The site on this target, a DUF4254 domain-containing protein from Cellulomonas, mixes greasy side chains with acidic and polar ones on a largely helical surface. A binder must cover the former without stranding the latter away from water and hydrogen-bond partners. All structures and binding effects described here are computed rather than measured.

Target sequence: MPILWCAHTDADQRGLLEALADWVSWLKDRYRLDHRVVPECWAQHSELVEELSALHLAWQVAYASTSPADAALTWHERFAMARIRFGDWVARTGCRPDAHRPPL

Starting nanobody sequence: QVQLVESGGGSVQAGGSLRLSCAASGTIADFFLVGWFRQAPGKEREGVAALYLPIGKTYYADSVKGRFTVSLDNAKNTVYLQMNSLKPEDTALYYCAAGLLYYGSWSSEGTYDYWGQGTQVTVSA

Predicted starting complex, target first:
């Protein structure tokens, strides 16, 4: 079931973020993603939260034992495009590896 | 239909140890999340521990941190809850639960799709 973030209370969103944060940490290590793609402050940027959340759910579906053998290839294609979008979005924020820059 | 079966419950004195087992009729590693819940008489069921299987992350309620350990034995198709330094307040019916996906809170019952029938743990003073 897709997550509609704006329909959840702040407390519910914090719970959803906990699950996502653990996966994002794993993803960054597994794929060697640096701060220009997924900065330390990613959870404070709604566009990153939305796309990473969608990638997380799609990843689980792609790797489910009932999925076709090529589902993970499709996920990786979508992830490759997502990484380009992340780079563009992060570059526009002005955030540094250790400092979040709030939107104006 | 997936069935989960808990075992390993029993009675022990305070300070003792028990190991609970959760076996699935299918392959336990097909789930993304396996959790342990407990319900003491007159109380609501609460999350105790969980394992996010593909990435190996473990979760614990504050009341059991340092005393309980959740683990997977893939060869035996079994998730364990090792309970050390047991206290009388750990007395409860313990349930195994499994989620096909993990995207909510590990301690929320709604995150899980399948539930066992429970195994009783009794800790005497």
């Amino acid at each position: 079931m897709p997550i509609l973030w704006c329909a959840h209370t702040d407390a519910d969103q914090r719970g959803l973020l906990e699950a996502l944060a653990d996966w994002v940490s794993w993803l960054k290590d597994r794929y060697r993603l640096d701060h220009r793609v997924v900065p330390e402050c990613w959870a404070q940027h709604s566009e990153l939260v939305e796309e990473l959340s969608a990638l997380h759910l799609a990843w689980q579906v792609a790797y489910a034992s009932t999925s076709p053998a090529d589902a993970a290839l499709t996920w990786h294609e979508r992830f490759a495009m997502a990484r380009i979008r992340f780079g563009d979005w992060v570059a526009r924020t002005g955030c540094r590896p250790d400092a979040h820059r709030p939107p104006l | 239909q997936v069935q989960l079966v808990e075992s390993g419950g029993g009675s022990v004195q305070a300070g003792g140890s028990l190991r609970l087992s959760c076996a699935a009729s299918g392959t336990i590693a097909d789930f993304f999340l396996v959790g342990w819940f407990r319900q003491a008489p007159g109380k609501e069921r609460e999350g105790v521990a969980a394992l996010y299987l593909p990435i190996g992350k473990t979760y614990y309620a504050d009341s059991v941190k340092g005393r309980f350990t959740v683990s997977l034995d893939n060869a035996k198709n079994t998730v364990y809850l090792q309970m050390n330094s047991l206290k009388p307040e750990d007395t409860a019916l313990y349930y195994c639960a499994a989620g096909l996906l993990y995207y909510g809170s590990w301690s929320s019952e709604g995150t899980y799709d399948y539930w066992g029938q429970g195994t009783q743990v009794t800790v005497s003073a």

Both chains are numbered sequentially, without an antibody numbering scheme. Each trial modifies the current lead, initially the starting nanobody, and is compared with it.

## Trial 1

Y102D replaces a CDR3 tyrosine that lies against target A19 and hydrogen-bonds through its backbone to target Q60. The sequence containing Y102D is predicted to bind far more loosely, and no reliable pose emerges. Aspartate probably fails to cover A19 while bringing negative charge near target E18 and D22.

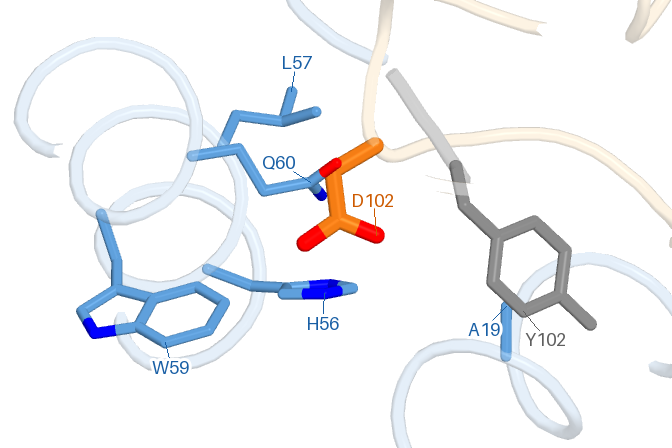
Y102D (old side chain gray, new orange) is overlaid on the earlier pose beside target A19, H56 and Q60 (blue). Here and below, any dashes link polar atoms that lie close in one sampled model; only those that persist from model to model count as bonds in the text.

## Trial 2

F32S changes a CDR1 residue resting on target W59, Q60 and Y63, and S105Q changes a CDR3 residue without a stable contact. Predicted affinity improves, and both are carried forward. S32 hydrogen-bonds to target Q60, and Q105 lies against target G15 and E18. Binder Y102 and the W106 backbone gain hydrogen bonds to target E18, and binder G104 bonds backbone to backbone with target A19. CDR3 may be seated better, though neither replacement can be credited alone.

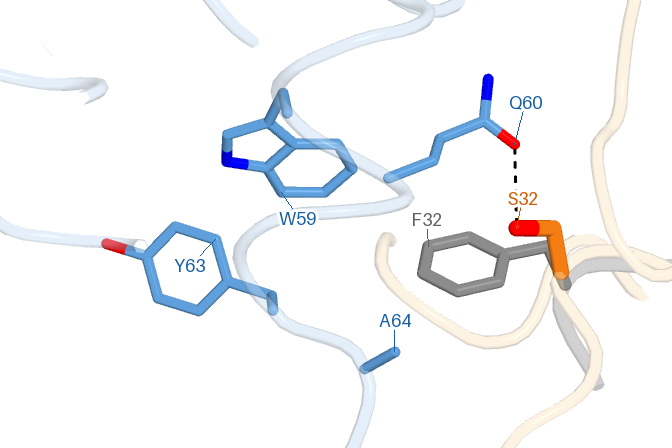
F32S is shown with target W59, Q60 and Y63.

## Trial 3

G104N alters the glycine bonded to the target A19 backbone, while Q105S restores serine where glutamine meets target G15 and E18. The variant is expected to bind more strongly and becomes the current lead. N104 contacts target L16 and hydrogen-bonds to its backbone, and S105 forms a backbone-to-backbone bond with target G15. Binder Y102 switches its hydrogen bond from target E18 to D22, while binder Y103 loosens from target I3 and L57. The new polar anchoring plausibly outweighs the lost packing.

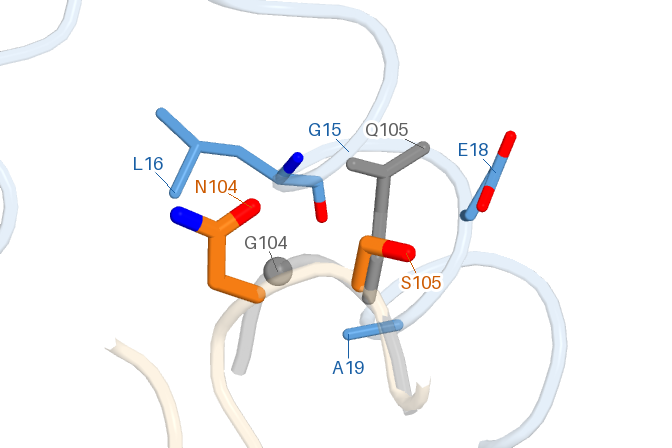
G104N and Q105S are shown with target G15, L16, E18 and A19.

## Trial 4

In CDR3, L101F replaces a leucine against target Q60, and Y103R replaces a tyrosine grazing target I3, G15, L16, A19 and L57. Together they weaken predicted binding. F101 adds contact with target V61, while R103 meets target M1, I3 and L57 and hydrogen-bonds to the M1 and P2 backbone. These added contacts do not explain the decline, although placing a charge among nonpolar groups may be costly.

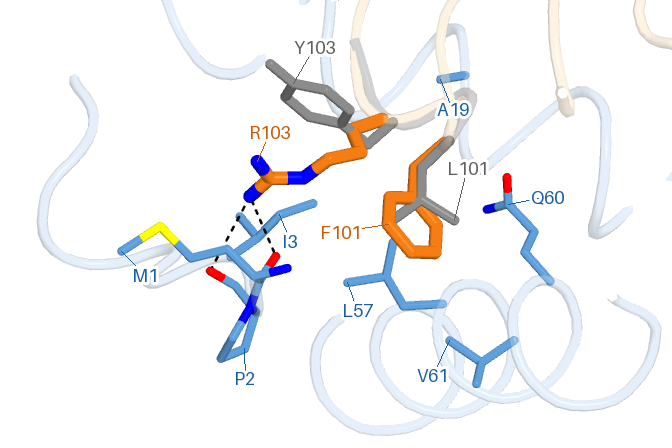
Y103R and L101F are shown with target M1, I3, L57, Q60 and V61.

## Trial 5

Y102V removes the tyrosine touching target A19 and D22, and N104G removes the asparagine bonded to target L16. Carrying both, the binder is greatly impaired in predicted binding. V102 keeps the backbone bond to target Q60 but rests on target H56, G104 makes only glancing contact, and binder S105 loses its bond to target G15. CDR3 appears poorly anchored, despite added packing by binder I55 on target D22 and W23.

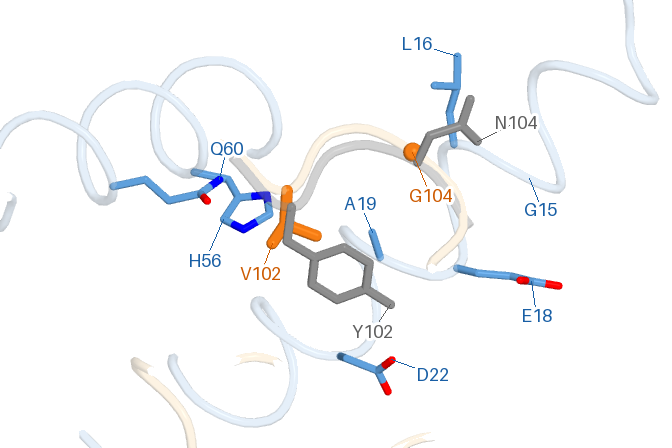
Y102V and N104G are shown with target G15, L16, A19, D22 and H56.

## Trial 6

Y52W replaces a CDR2 tyrosine hydrogen-bonded to target H56, and Y103S shortens the lightly engaged CDR3 tyrosine. The sequence containing both is predicted to bind far more loosely. Its pose is too uncertain to assign contacts, but losing the hydroxyl at 52, the nonpolar bulk at 103, or both could be responsible.

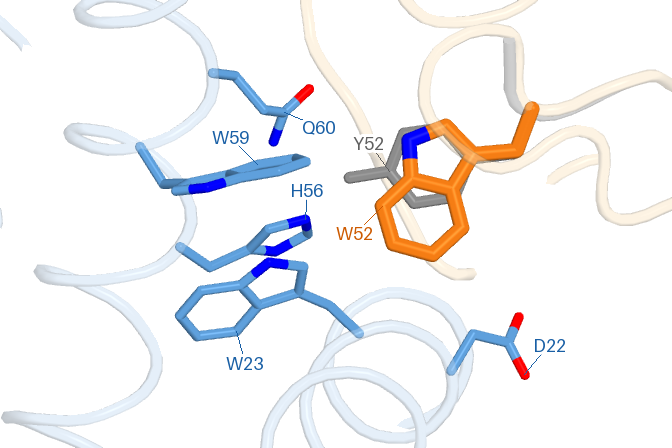
Y52W is overlaid on the earlier pose with target D22, W23 and H56.

## Trial 7

L101F enlarges the residue against target Q60, and Y102Q replaces the tyrosine spanning target A19 and D22. Predicted affinity declines sharply. F101 again reaches target V61, and Q102 retains the A19 contact and Q60 backbone bond but not the bond to D22. A flexible amide may be a poor substitute for a rigid phenol, though L101F could contribute.

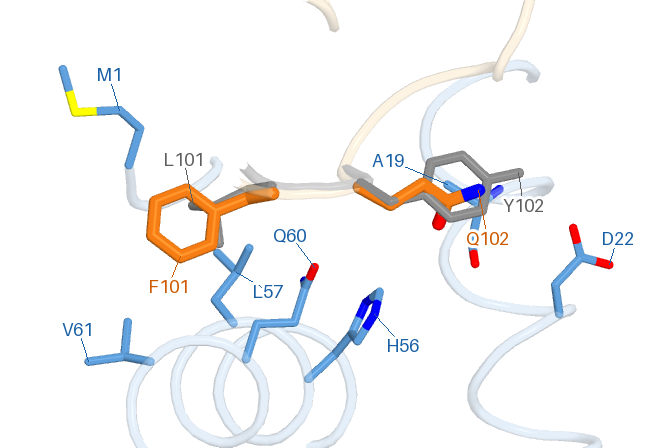
Y102Q and L101F are shown with target A19, D22, Q60 and V61.

## Trial 8

Y102A and N104G strip the side chains that contact target A19 and D22, and target L16, respectively. The variant is expected to bind much less strongly than the current lead. The A102 backbone bonds to target H56 and Q60, G104 only brushes the helix, and binder I55 gains contact with target D22. These interactions apparently cannot replace those of the missing side chains.

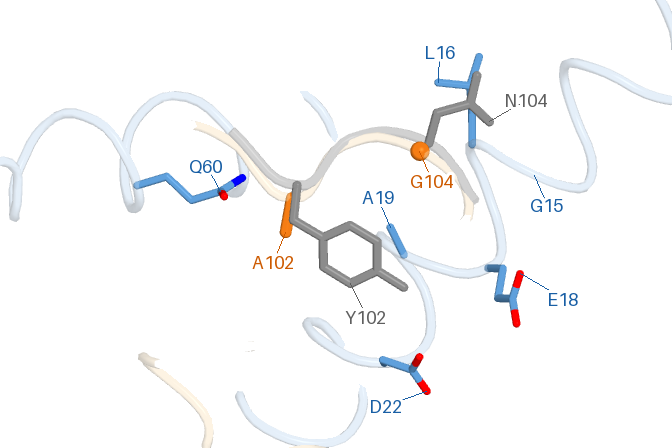
Y102A and N104G are shown with target L16, A19, D22 and Q60.

## Trial 9

L101D puts an acid in place of the leucine on target Q60, and S105G trims the serine whose backbone bonds to target G15. The pair greatly weakens predicted binding. G105 preserves that bond, whereas D101 scarcely reaches target M1 and Q60. Lost packing at 101 is a plausible cause, but glycine could also make the loop too flexible.

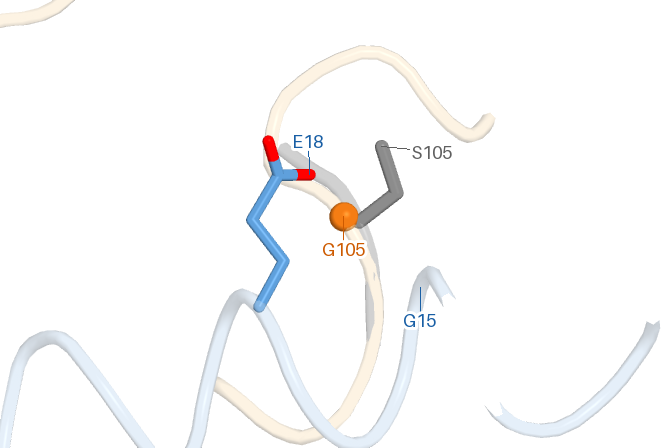
S105G is shown with target G15 and E18.

## Trial 10

Y52R and Y103E introduce charges in place of the tyrosines that bond to target H56 and skim the patch around target I3 and L16. With both, the binder is severely impaired in predicted binding, and its placement is unreliable. Either charge may be hard to accommodate in partly nonpolar surroundings.

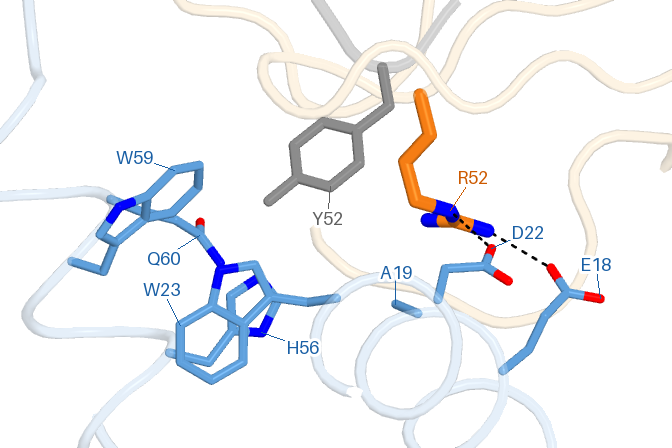
Y52R is shown with target D22, W23, H56 and W59.

## Trial 11

Y102F removes only the hydroxyl from the tyrosine that covers target A19 and hydrogen-bonds to target D22. The sequence containing Y102F is predicted to bind more loosely. F102 keeps the A19 contact and Q60 backbone bond, but the D22 bond disappears, as does the bond from binder N104 to target L16. This isolated replacement suggests that the hydroxyl both engages D22 and helps position the loop.

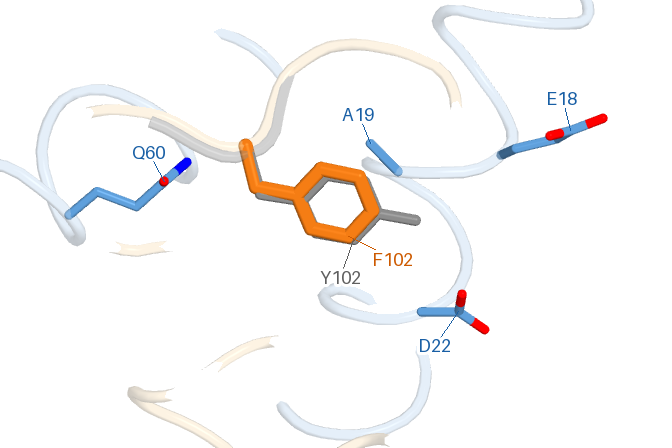
Y102F is shown with target A19, D22 and Q60.

## Trial 12

S32G and Y52W replace the residues hydrogen-bonded to target Q60 and H56, respectively. Predicted affinity declines. G32 has no persistent contact, and W52 lies against target D22 and W23. Binder K57 loses packing on target D22, while binder Y102 gains it and Y103 settles onto target I3 and L16. The extra packing seemingly cannot repay the lost hydrogen bonds. Because W52 permits a defined pose here, Y103S may have contributed to the larger drop in trial 6.

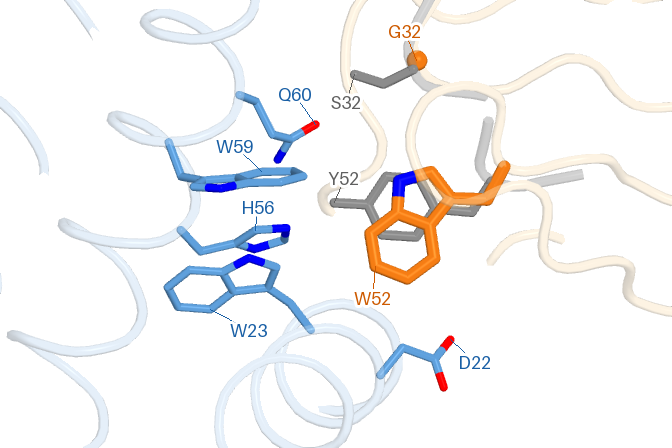
Y52W and S32G are shown with target D22, W23, H56 and Q60.

## Trial 13

D30L replaces a CDR1 aspartate hydrogen-bonded to target S65, and Y102H replaces the tyrosine bonded to target D22. The variant is expected to bind less strongly than the current lead. L30 merely grazes target S65 and T66, and H102 keeps the A19 contact and Q60 backbone bond without bonding to D22. As with phenylalanine, an aromatic ring may preserve part of the tyrosine's contribution.

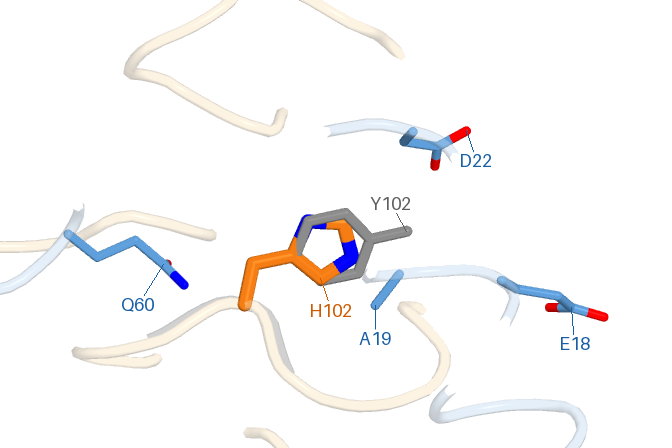
Y102H is shown with target A19, D22 and Q60.

## Trial 14

Y52M and Y102E replace the tyrosines bonded to target H56 and D22, respectively. They weaken predicted binding drastically, leaving no dependable pose. Methionine lacks a hydroxyl, and glutamate, like aspartate in trial 1, may be repelled by the target's nearby acids.

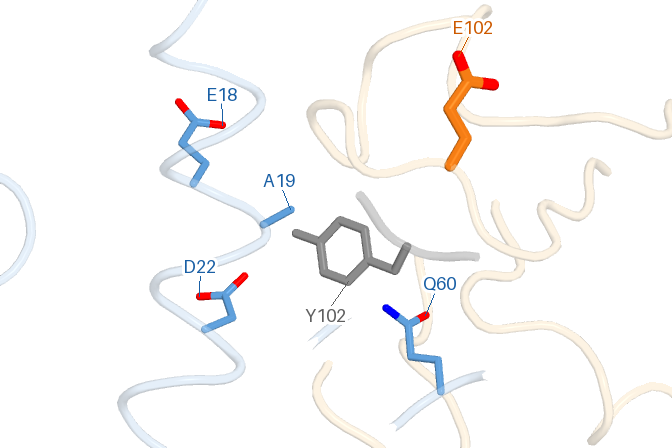
Y102E is overlaid on the earlier pose with target E18, A19 and D22.

## Trial 15

D30L again replaces the partner of target S65, now with Y52N at the residue bonded to target H56. Carrying both, the binder is greatly impaired in predicted binding. L30 makes only marginal contact and N52 none that persists. Asparagine is probably too short to reach H56, compounding the loss at S65.

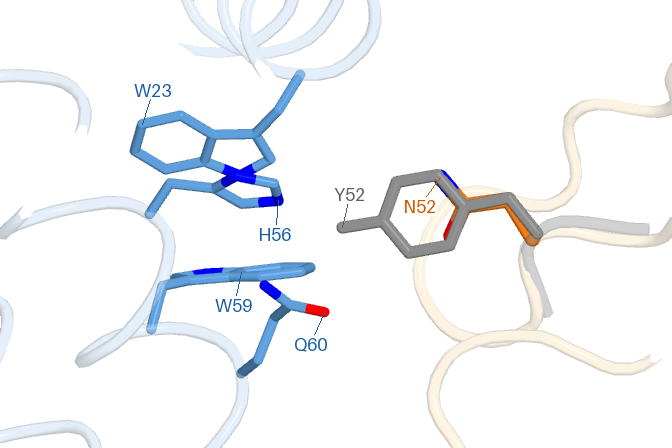
Y52N is shown with target W23, H56, W59 and Q60.

## Trial 16

Y59F removes the hydroxyl from a CDR2 tyrosine that both lies against and hydrogen-bonds to target D22. The sequence containing Y59F is predicted to bind more tightly and becomes the current lead. F59 still contacts D22, binder Y102 now packs there too, and binder Y103 settles onto target I3 and L16. Since binder K57 and Y102 already supply polar partners for D22, this hydroxyl may be redundant, and its removal may let CDR3 fit more closely.

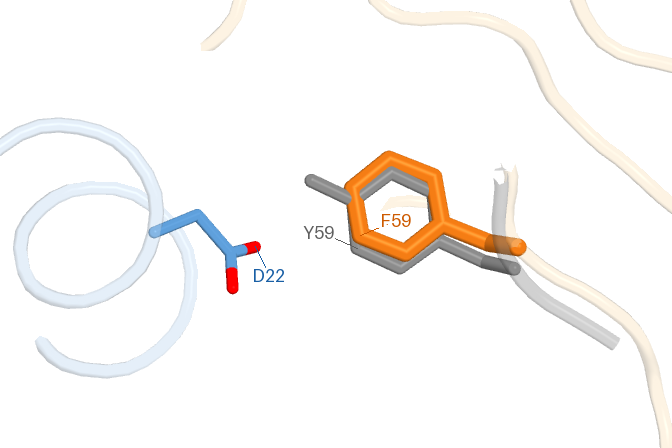
Y59F is shown with target D22.

## What the predictions favor

The best design overall carries F32S, Y59F and G104N. It has a confidently modelled interface and is predicted to bind far better than the starting nanobody.

Final sequence: QVQLVESGGGSVQAGGSLRLSCAASGTIADFSLVGWFRQAPGKEREGVAALYLPIGKTFYADSVKGRFTVSLDNAKNTVYLQMNSLKPEDTALYYCAAGLLYYNSWSSEGTYDYWGQGTQVTVSA

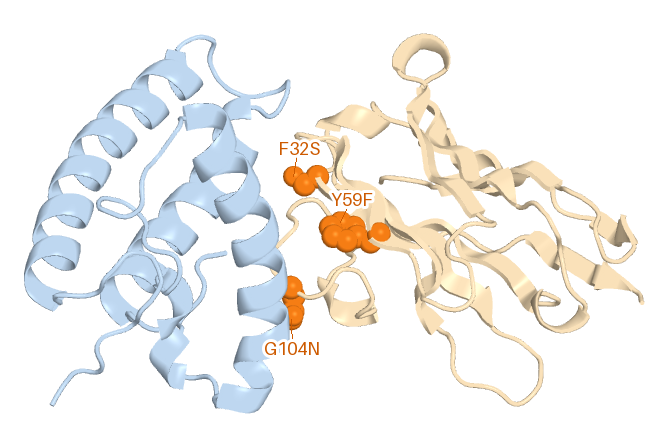
The final complex shows the target in pale blue, the binder in pale orange and side chains differing from the start as orange spheres.

The predictions favor tyrosine at binder position 102, with its ring on target A19, hydroxyl on D22 and backbone on Q60. Target D22 also takes a salt bridge from binder K57 and packing from F59, where a plain ring is preferred. Binder P54 and I55, never varied, cover target W59, with I55 also on W26.

Evidence from paired replacements supports tyrosine at 52 for target H56, small polar residues at 30 and 32 for target S65 and Q60, and asparagine at 104 for the target L16 backbone, with binder S105 bonded to target G15. It also supports keeping leucine at 101 against target Q60 and tyrosine at 103 against target I3 and L16.

The changes to avoid are acidic or nonaromatic residues at binder position 102, probably new charges at 52, 101 and 103, and trading well-placed hydrogen bonds for bulk alone.